Design review of a nanobody against the integron cassette protein Hfx-Cass5

This site posed a problem of mixed chemistry. Leucines and valines lay among lysines, glutamates and small polar residues, on a largely helical surface bordered by strand and loop. A binder had to cover the nonpolar side chains without leaving their charged neighbours cut off from both water and a hydrogen-bond partner. The target was an Hfx-Cass5 domain-containing integron cassette protein from Bacteroidota, and the binder was a 116-residue nanobody. All structures and binding outcomes here were computer predictions, not measurements.

Target sequence, possibly one domain of the protein: MVIDPILAIGIDNKGRLYLKPNTVRFTEIYRTATEVHWDNEGLFLYSPKSREWTYLDWYKHIIKVAKDECGCQLVLTEKTIWQNIPSDLQKEIVSLELTTKVSNQSV

Starting nanobody: EVQLVESGGGLVQAGGSLRLFCAASGFTVSNYWIAWLRQAPGKRREWVALIVNNVIGVYADSVKDRFTISRDNAKNTVSLQMNSLKPEDTAIYFCARVSQGTPILWGQGTQVTVSS

Here is the predicted structure of the unmutated complex.
């Protein structure tokens, strides 16, 4: 299991959620058929444009696919740059990550 | 040495208020996410409040609008103002430093007991 910090999280001008990892490159992620995509020029993971799922749902999905299918735990840090992410969504993402971290380390 | 020390716990009647303090040494609190968590007897530890980017407080639904997290950079402390306390708020309260890829740094905890 590789741990990689998230450099940036954003919503692009096409309404797609993206996550920019620090080091790991997800060039094989297309083989998972998970609707999580990798842009090799921009070095980011991104969602399709979807109206059924919330951005929080897509955040959870990208994190899960990176971990479960690619062996990479993407981690949110205080240095992660937020790009075009509403304050309420930032709070939801941070709350999710804190809850997960506490559950995994409560022992 | 890197350390967090909680204080301000005690016994308080329902509807009362209490302010907890978390003093940090060996690191600067403004460089990290700092959280308050609590653990009631026989229950798992749950997060309560988190301070992000100096000015953003994030709260668990159970304490929203009753608790306020704040930071004093000059004193290198984080505090939790707890208002309208309920018996179900009874727990050991922990201050924690949350950072990427590392275990959470825990304080020793401070007991809060809310009597009916």
């Amino acid at each position: 299991m590789v741990i990689d910090p998230i450099l940036a999280i954003g919503i692009d001008n096409k309404g797609r959620l993206y996550l920019k990892p620090n080091t790991v490159r997800f060039t094989e992620i297309y083989r998972t058929a998970t609707e999580v995509h990798w842009d090799n020029e921009g070095l980011f993971l991104y969602s399709p444009k979807s109206r059924e799922w919330t951005y929080l749902d897509w955040y959870k999905h990208i994190i899960k696919v990176a971990k479960d299918e690619c062996g990479c735990q993407l981690v949110l840090t205080e240095k992660t740059i937020w790009q075009n992410i509403p304050s309420d969504l930032q709070k939801e993402i941070v709350s999710l990550e804190l809850t997960t971290k506490v559950s995994n380390q409560s022992v | 040495e890197v350390q967090l020390v909680e204080s301000g716990g005690g016994l308080v009647q329902a509807g009362g208020s209490l302010r907890l303090f978390c003093a940090a040494s060996g690191f600067t609190v403004s460089n990290y996410w700092i959280a308050w968590l609590r653990q009631a007897p026989g229950k798992r530890r749950e997060w309560v409040a988190l301070i992000v980017n100096n000015v953003i407080g994030v709260y668990a639904d159970s304490v929203k609008d009753r608790f306020t997290i704040s930071r004093d950079n000059a004193k290198n402390t984080v505090s939790l103002q707890m208002n309208s306390l309920k018996p179900e708020d009874t727990a050991i309260y922990f201050c924690a430093r949350v950072s990427q890829g590392t275990p959470i740094l825990w304080g020793q905890g401070t007991q809060v007991t809310v009597s009916s």

Residues were numbered sequentially along each chain, not by an antibody scheme. At the start, the binder's W33 in CDR1 lay against target L76, T77, E78 and V94. Its framework residues L37 and W47 covered target S95, L98, T99 and V102, while CDR2 met target K91 and L98. CDR3 made backbone hydrogen bonds to target K101 and Q105. Each step applied one or two replacements to the best design so far.

Step 1. The CDR3 replacements V98A and P103S were together predicted to be harmless, with no gain. The binder's V98 had rested on target K101, whereas the shorter alanine only grazed target L98 and K101. The proline had brushed target Q105, and serine found no lasting partner. The pair thus gave up a little contact at no net cost, and the starting design was retained.

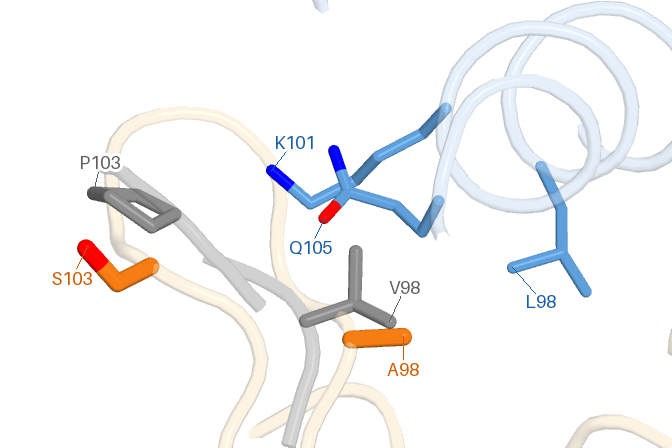
V98A and P103S are shown with old side chains in gray, new ones in orange, and target L98, K101 and Q105 in blue. Here and below, any dashes link polar atoms that lie close in one sampled model; some don't hold up in repeat predictions, and the text doesn't count them.

Step 2. Q100L, also in CDR3, was predicted to be tolerated but no better. Glutamine had lain against target P5 and T77, and leucine settled instead on target L76, E97 and K101. Leucine can pack on the carbon stems of glutamate and lysine, so one set of contacts may simply have been traded for another of similar worth. The replacement was not kept.

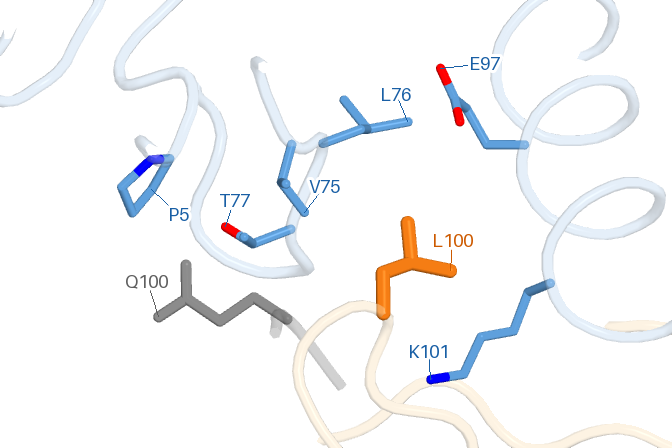
Q100L is shown with target P5, V75, L76, T77, E97 and K101.

Step 3. W33K in CDR1, combined with N53W in CDR2, was predicted to be harmful. The binder's W33 had spanned target L76, T77, E78 and V94, while its N53 had no stable contact. The variant could not be placed reliably on the target. Exchanging a broad aromatic ring for a flexible, charged chain was a plausible cause, although the new bulk at position 53 could not be excluded. Both replacements were dropped.

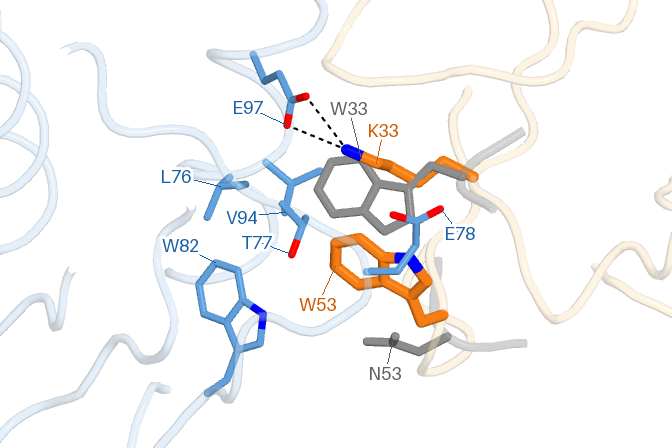
W33K and N53W appear with target L76, T77, E78, W82, V94 and E97.

Step 4. In CDR2, V58I was predicted to be harmless, leaving the design about level. Valine had touched target K91, and isoleucine reached target V94 as well. The extra carbon evidently fitted, but the wider contact brought no clear benefit, and valine stayed.

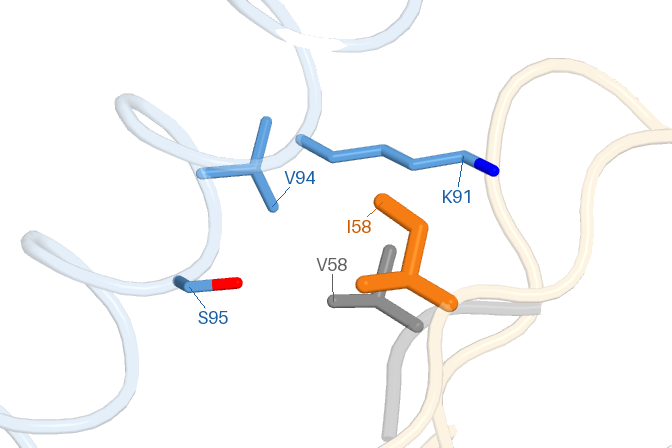
V58I is drawn beside target K91, V94 and S95.

Step 5. V98A alone was predicted to be helpful, and it became the best design so far. As before, this CDR3 alanine only skimmed target L98 and K101, where valine had pressed on the lysine. Elsewhere, the binder's W33 gained contact with target E97, and its I104 lost a backbone hydrogen bond to target Q105. The smaller side chain may have let neighbouring residues settle more favorably. Comparison with step 1 suggested that P103S had cancelled this benefit, perhaps by loosening the loop.

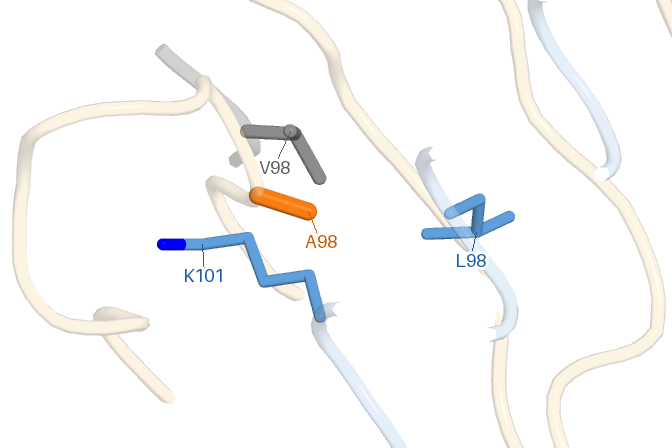
V98A is shown next to target L98 and K101.

Step 6. N31S in CDR1 and L50G in CDR2 were predicted to be advantageous as a pair, and both were carried forward. Binder position 31 remained at the fringe of target E78. The binder's L50 had leaned on target V94 and L98, whereas glycine hardly reached L98, which now also met the binder's W33. Removing the leucine may have made room for the tryptophan ring to approach the helix, though this step did not separate the two replacements.

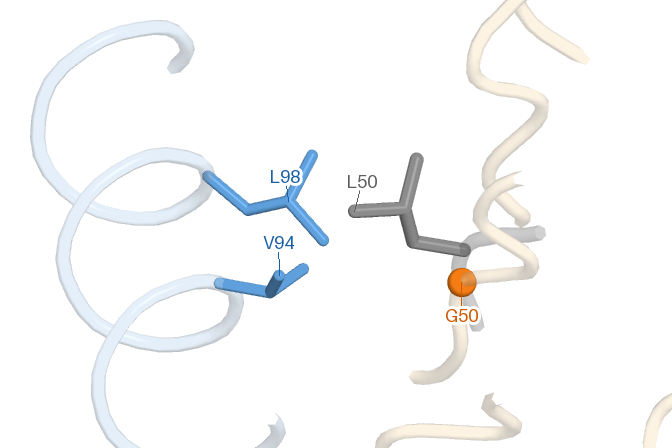
L50G is shown with target V94 and L98.

Step 7. Combining V58I in CDR2 with Q100L in CDR3 was predicted to be damaging. Binder position 58 contacted target K91 and V94 either way. The binder's Q100 had by now moved onto target V75, L76 and E97, and leucine exchanged the V75 contact for target K101. The binder's W33 shifted off target E97 and L98 toward T77, a loss that may have outweighed a new hydrogen bond from binder S99 to target E78. Each replacement had been tolerated in the starting design, so either the combination or the changed background mattered. Neither was kept.

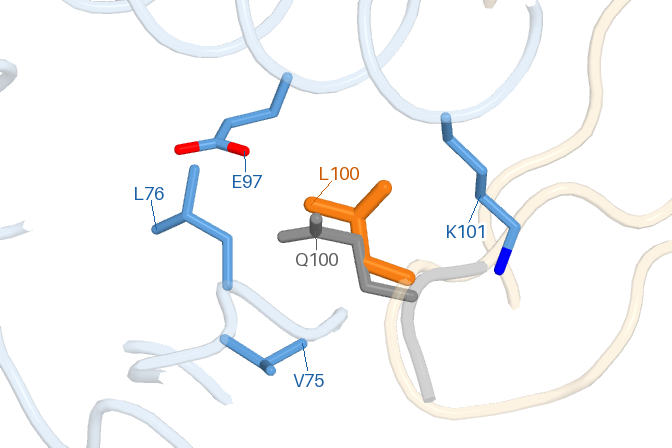
Q100L appears among target V75, L76, E97 and K101.

Step 8. The CDR3 replacement G101L was predicted to be helpful and was adopted. Glycine had made only glancing contact with target K101, but leucine extended onto target V75 and T77, whose methyl groups suit an aliphatic partner. The binder also gained a hydrogen bond from S99 to target E78 and a backbone hydrogen bond between its Q100 and target K101. The benefit probably combined new nonpolar packing with a better seated loop.

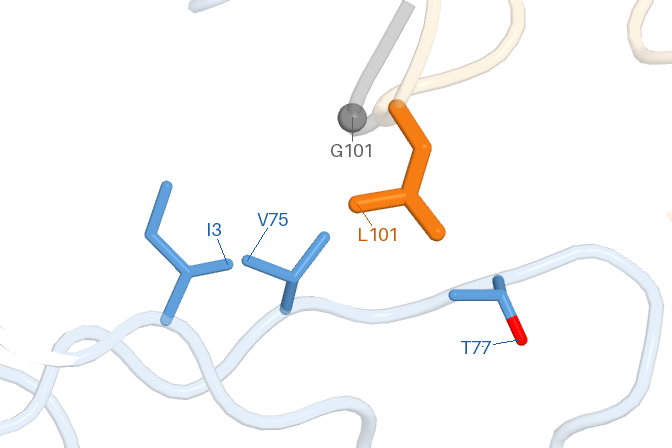
G101L is drawn with target I3, V75 and T77.

Step 9. S99F and L101I, both in CDR3, were predicted to be severely damaging. The binder's S99 had hydrogen bonded to target E78 and, through a backbone bond, to target K101, while its L101 had covered target V75 and T77. No dependable binding arrangement emerged for the variant. Phenylalanine removed a hydroxyl and added much bulk, and isoleucine moved the side-chain branch next to the backbone. Either could have unsettled the loop, and both were discarded.

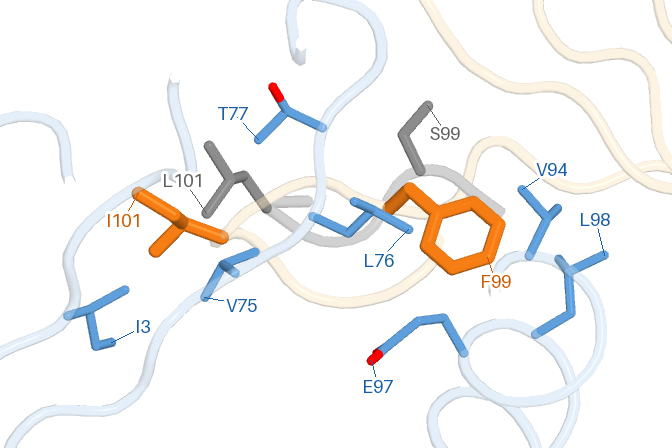
S99F and L101I are shown with target I3, V75, L76, T77, V94, E97 and L98.

Step 10. The adjacent CDR2 replacements I56P and G57D were predicted to be advantageous, giving a new best design so far. The binder's I56 no longer held a steady contact by this stage, whereas proline rested against target S87 and K91. Position 57 only brushed target K91 as either glycine or aspartate. Nearby, the binder's V55 gained contact with target W82. Adding a proline and removing a glycine both restrict a backbone, so the pair may have held CDR2 in a shape that fitted this end of the site.

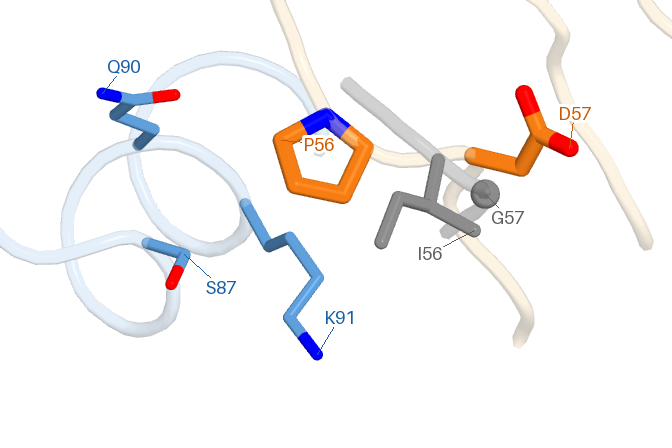
I56P and G57D appear beside target S87, Q90 and K91.

Step 11. G50L, which restored the original CDR2 leucine, was predicted to be very harmful. Glycine had scarcely touched target L98, yet with leucine the nanobody had no well-defined position on the target. This single replacement supported the reading of step 6, that position 50 was useful for the space it left. Leucine had fitted the starting interface but apparently obstructed the rearranged one, and glycine was retained.

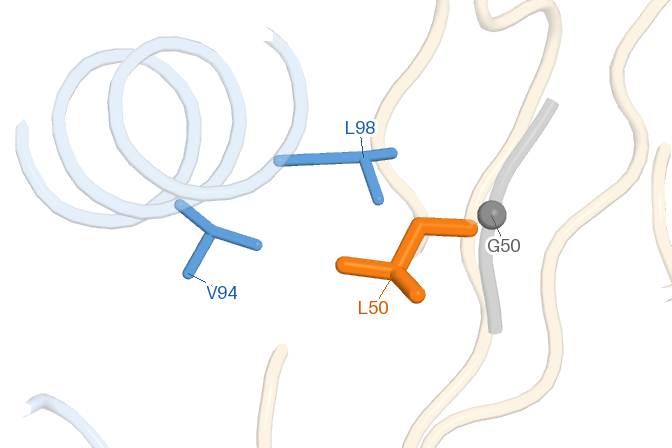
G50L is drawn with target V94 and L98.

Step 12. Q100G with I104V in CDR3 was predicted to be strongly damaging, and the pair was dropped. The binder's Q100 had packed against target V75, L76 and K101, with a hydrogen bond to E97 and a backbone one to K101. Glycine kept only faint contacts in that area. Valine at binder position 104 lost the isoleucine's hold on target K101 and Q105. The binder's W33 also lost target E97 and L98 and its backbone bond to target E78. New packing by binder W33 and L101 evidently did not compensate, and the blame could not be divided between the two truncations.

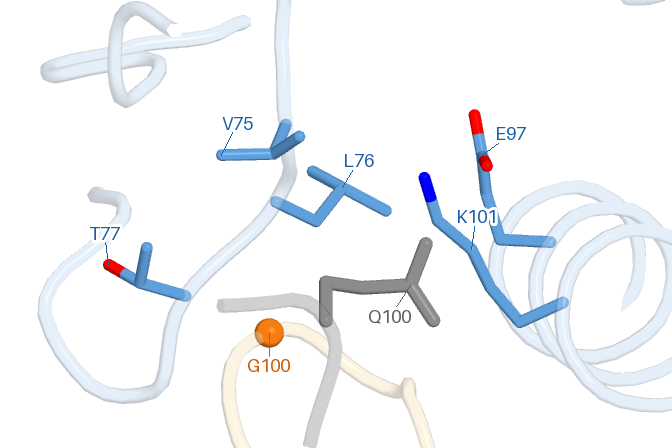
Q100G is shown with target V75, L76, T77, E97 and K101.

Step 13. W33M in CDR1 and P56D in CDR2 were together predicted to be highly harmful. Tryptophan had bridged target L76, E78, V94, E97 and L98, with a backbone hydrogen bond to E78, and methionine retained only V94 and L98. Aspartate still lay against target K91 and formed a hydrogen bond to target S87. Despite added packing elsewhere, the bonds from binder S99 to target E78 and from binder Q100 to target K101 disappeared. Loss of the ring seemed the likelier cause, in line with step 3, but W33 was never replaced alone. Neither change was retained.

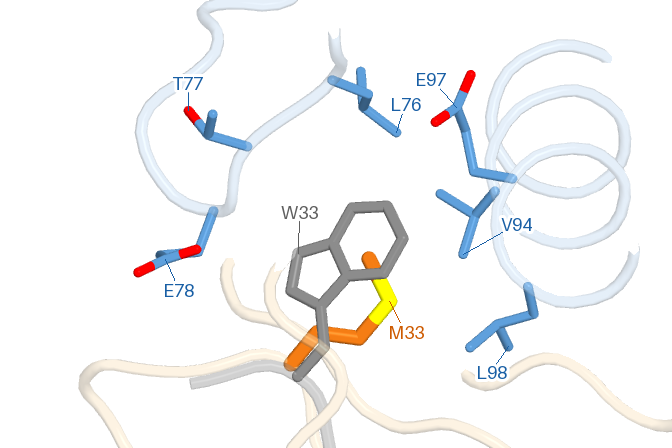
W33M appears with target L76, T77, E78, V94, E97 and L98.

Step 14. In CDR3, L101W was predicted to be very damaging, so leucine stayed. Tryptophan kept the contact with target T77 but lay on target P5 in place of V75, and the binder's neighbouring Q100 came away from target L76. A new contact between binder framework R45 and target V107 did not rescue the design. The ring was probably too large for the spot that leucine had occupied.

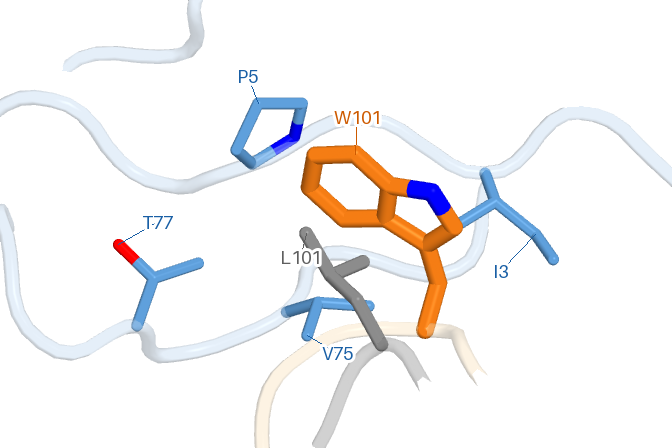
L101W is drawn beside target I3, P5, V75 and T77.

Step 15. D57P in CDR2 was predicted to be tolerated, with no clear change, and was not adopted. Both residues only grazed target K91, although the binder's V55 gained contact with that lysine. The aspartate's negative charge therefore seemed dispensable, which argued against attraction to the lysine as the main explanation for step 10.

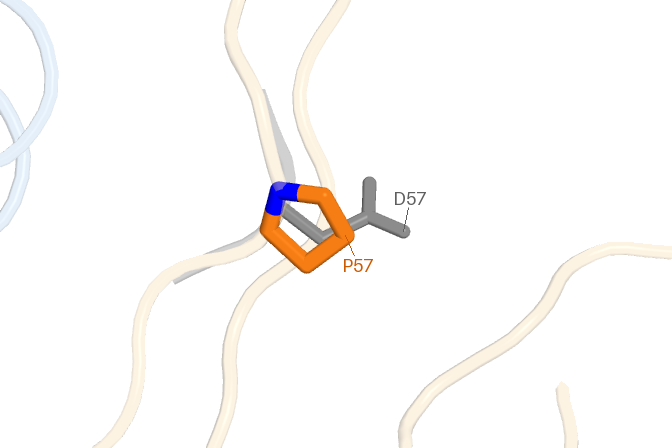
D57P is shown with no target residue near enough to be drawn.

Step 16. The CDR2 replacement N54I was predicted to be severely harmful. Asparagine had made only marginal contact with target E78, W82 and Q90, and the variant could not be positioned with confidence. Those light contacts did not explain so large an effect. Asparagine can adopt turn conformations that are difficult for isoleucine, so loop shape was one possible cause. The asparagine was kept.

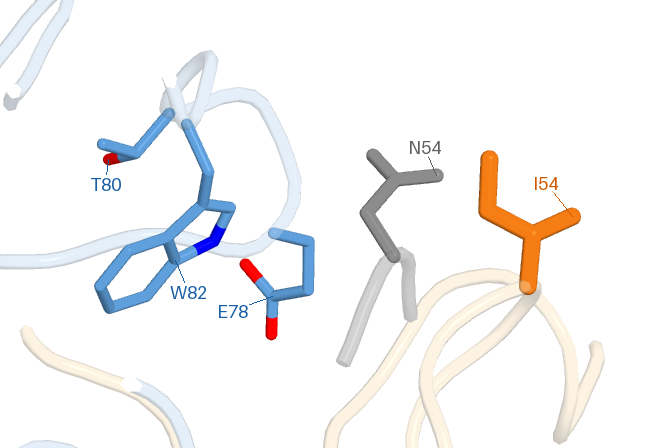
N54I is overlaid on the earlier design's pose, with target E78, T80 and W82.

Step 17. S99Q in CDR3 was predicted to be highly damaging and was rejected. Glutamine preserved both the hydrogen bond to target E78 and the backbone bond to target K101, but the binder's W33 lost its backbone bond to target E78. The longer side chain may have held the glutamate in a position where it could no longer serve both binder loops.

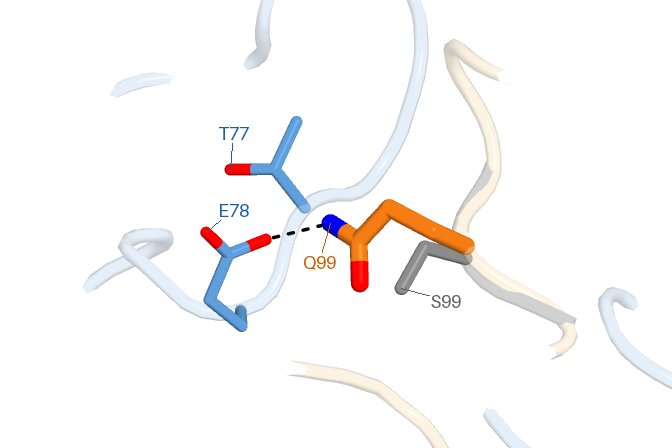
S99Q is shown next to target T77 and E78.

The best design overall was the one reached in step 10, carrying N31S, L50G, I56P, G57D, V98A and G101L. Its predicted binding was far better than that of the starting nanobody, although the modelled interface was only moderately confident.

Final nanobody: EVQLVESGGGLVQAGGSLRLFCAASGFTVSSYWIAWLRQAPGKRREWVAGIVNNVPDVYADSVKDRFTISRDNAKNTVSLQMNSLKPEDTAIYFCARASQLTPILWGQGTQVTVSS

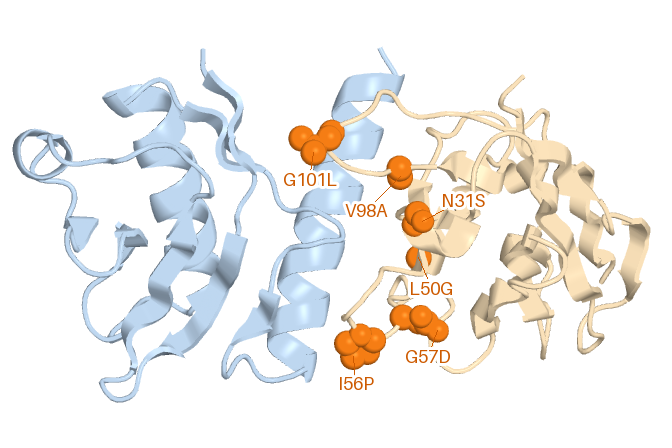
The whole final complex is shown with the target in pale blue, the binder in pale orange, and side chains that differ from the start as orange spheres.

The predictions favored a broad aromatic side chain at binder position 33, where tryptophan joined the target's L76 and E78 loop to its helix at V94, E97 and L98. They also favored glycine at binder position 50 and alanine at 98, apparently to give that arrangement room. In CDR3, the preferred residues were a short polar S99 for target E78, a Q100 that both packed and hydrogen bonded to target E97, and a medium-sized aliphatic L101 over target V75 and T77. Backbone hydrogen bonds tied this loop to target K101, and binder I104 lay against target K101 and Q105.

In CDR2, the favored design set compact nonpolar residues, V52, V55, P56 and V58, along the target surface from W82 to V94. It retained N54, while binder position 57 accepted either aspartate or proline. Framework L37 and W47 covered the helix further along, but were never varied. The predictions argued against refilling binder position 50, lengthening S99, enlarging L101 to tryptophan or putting isoleucine at 54. On the less direct evidence of paired replacements, they also argued against giving up W33 or trimming Q100 and I104.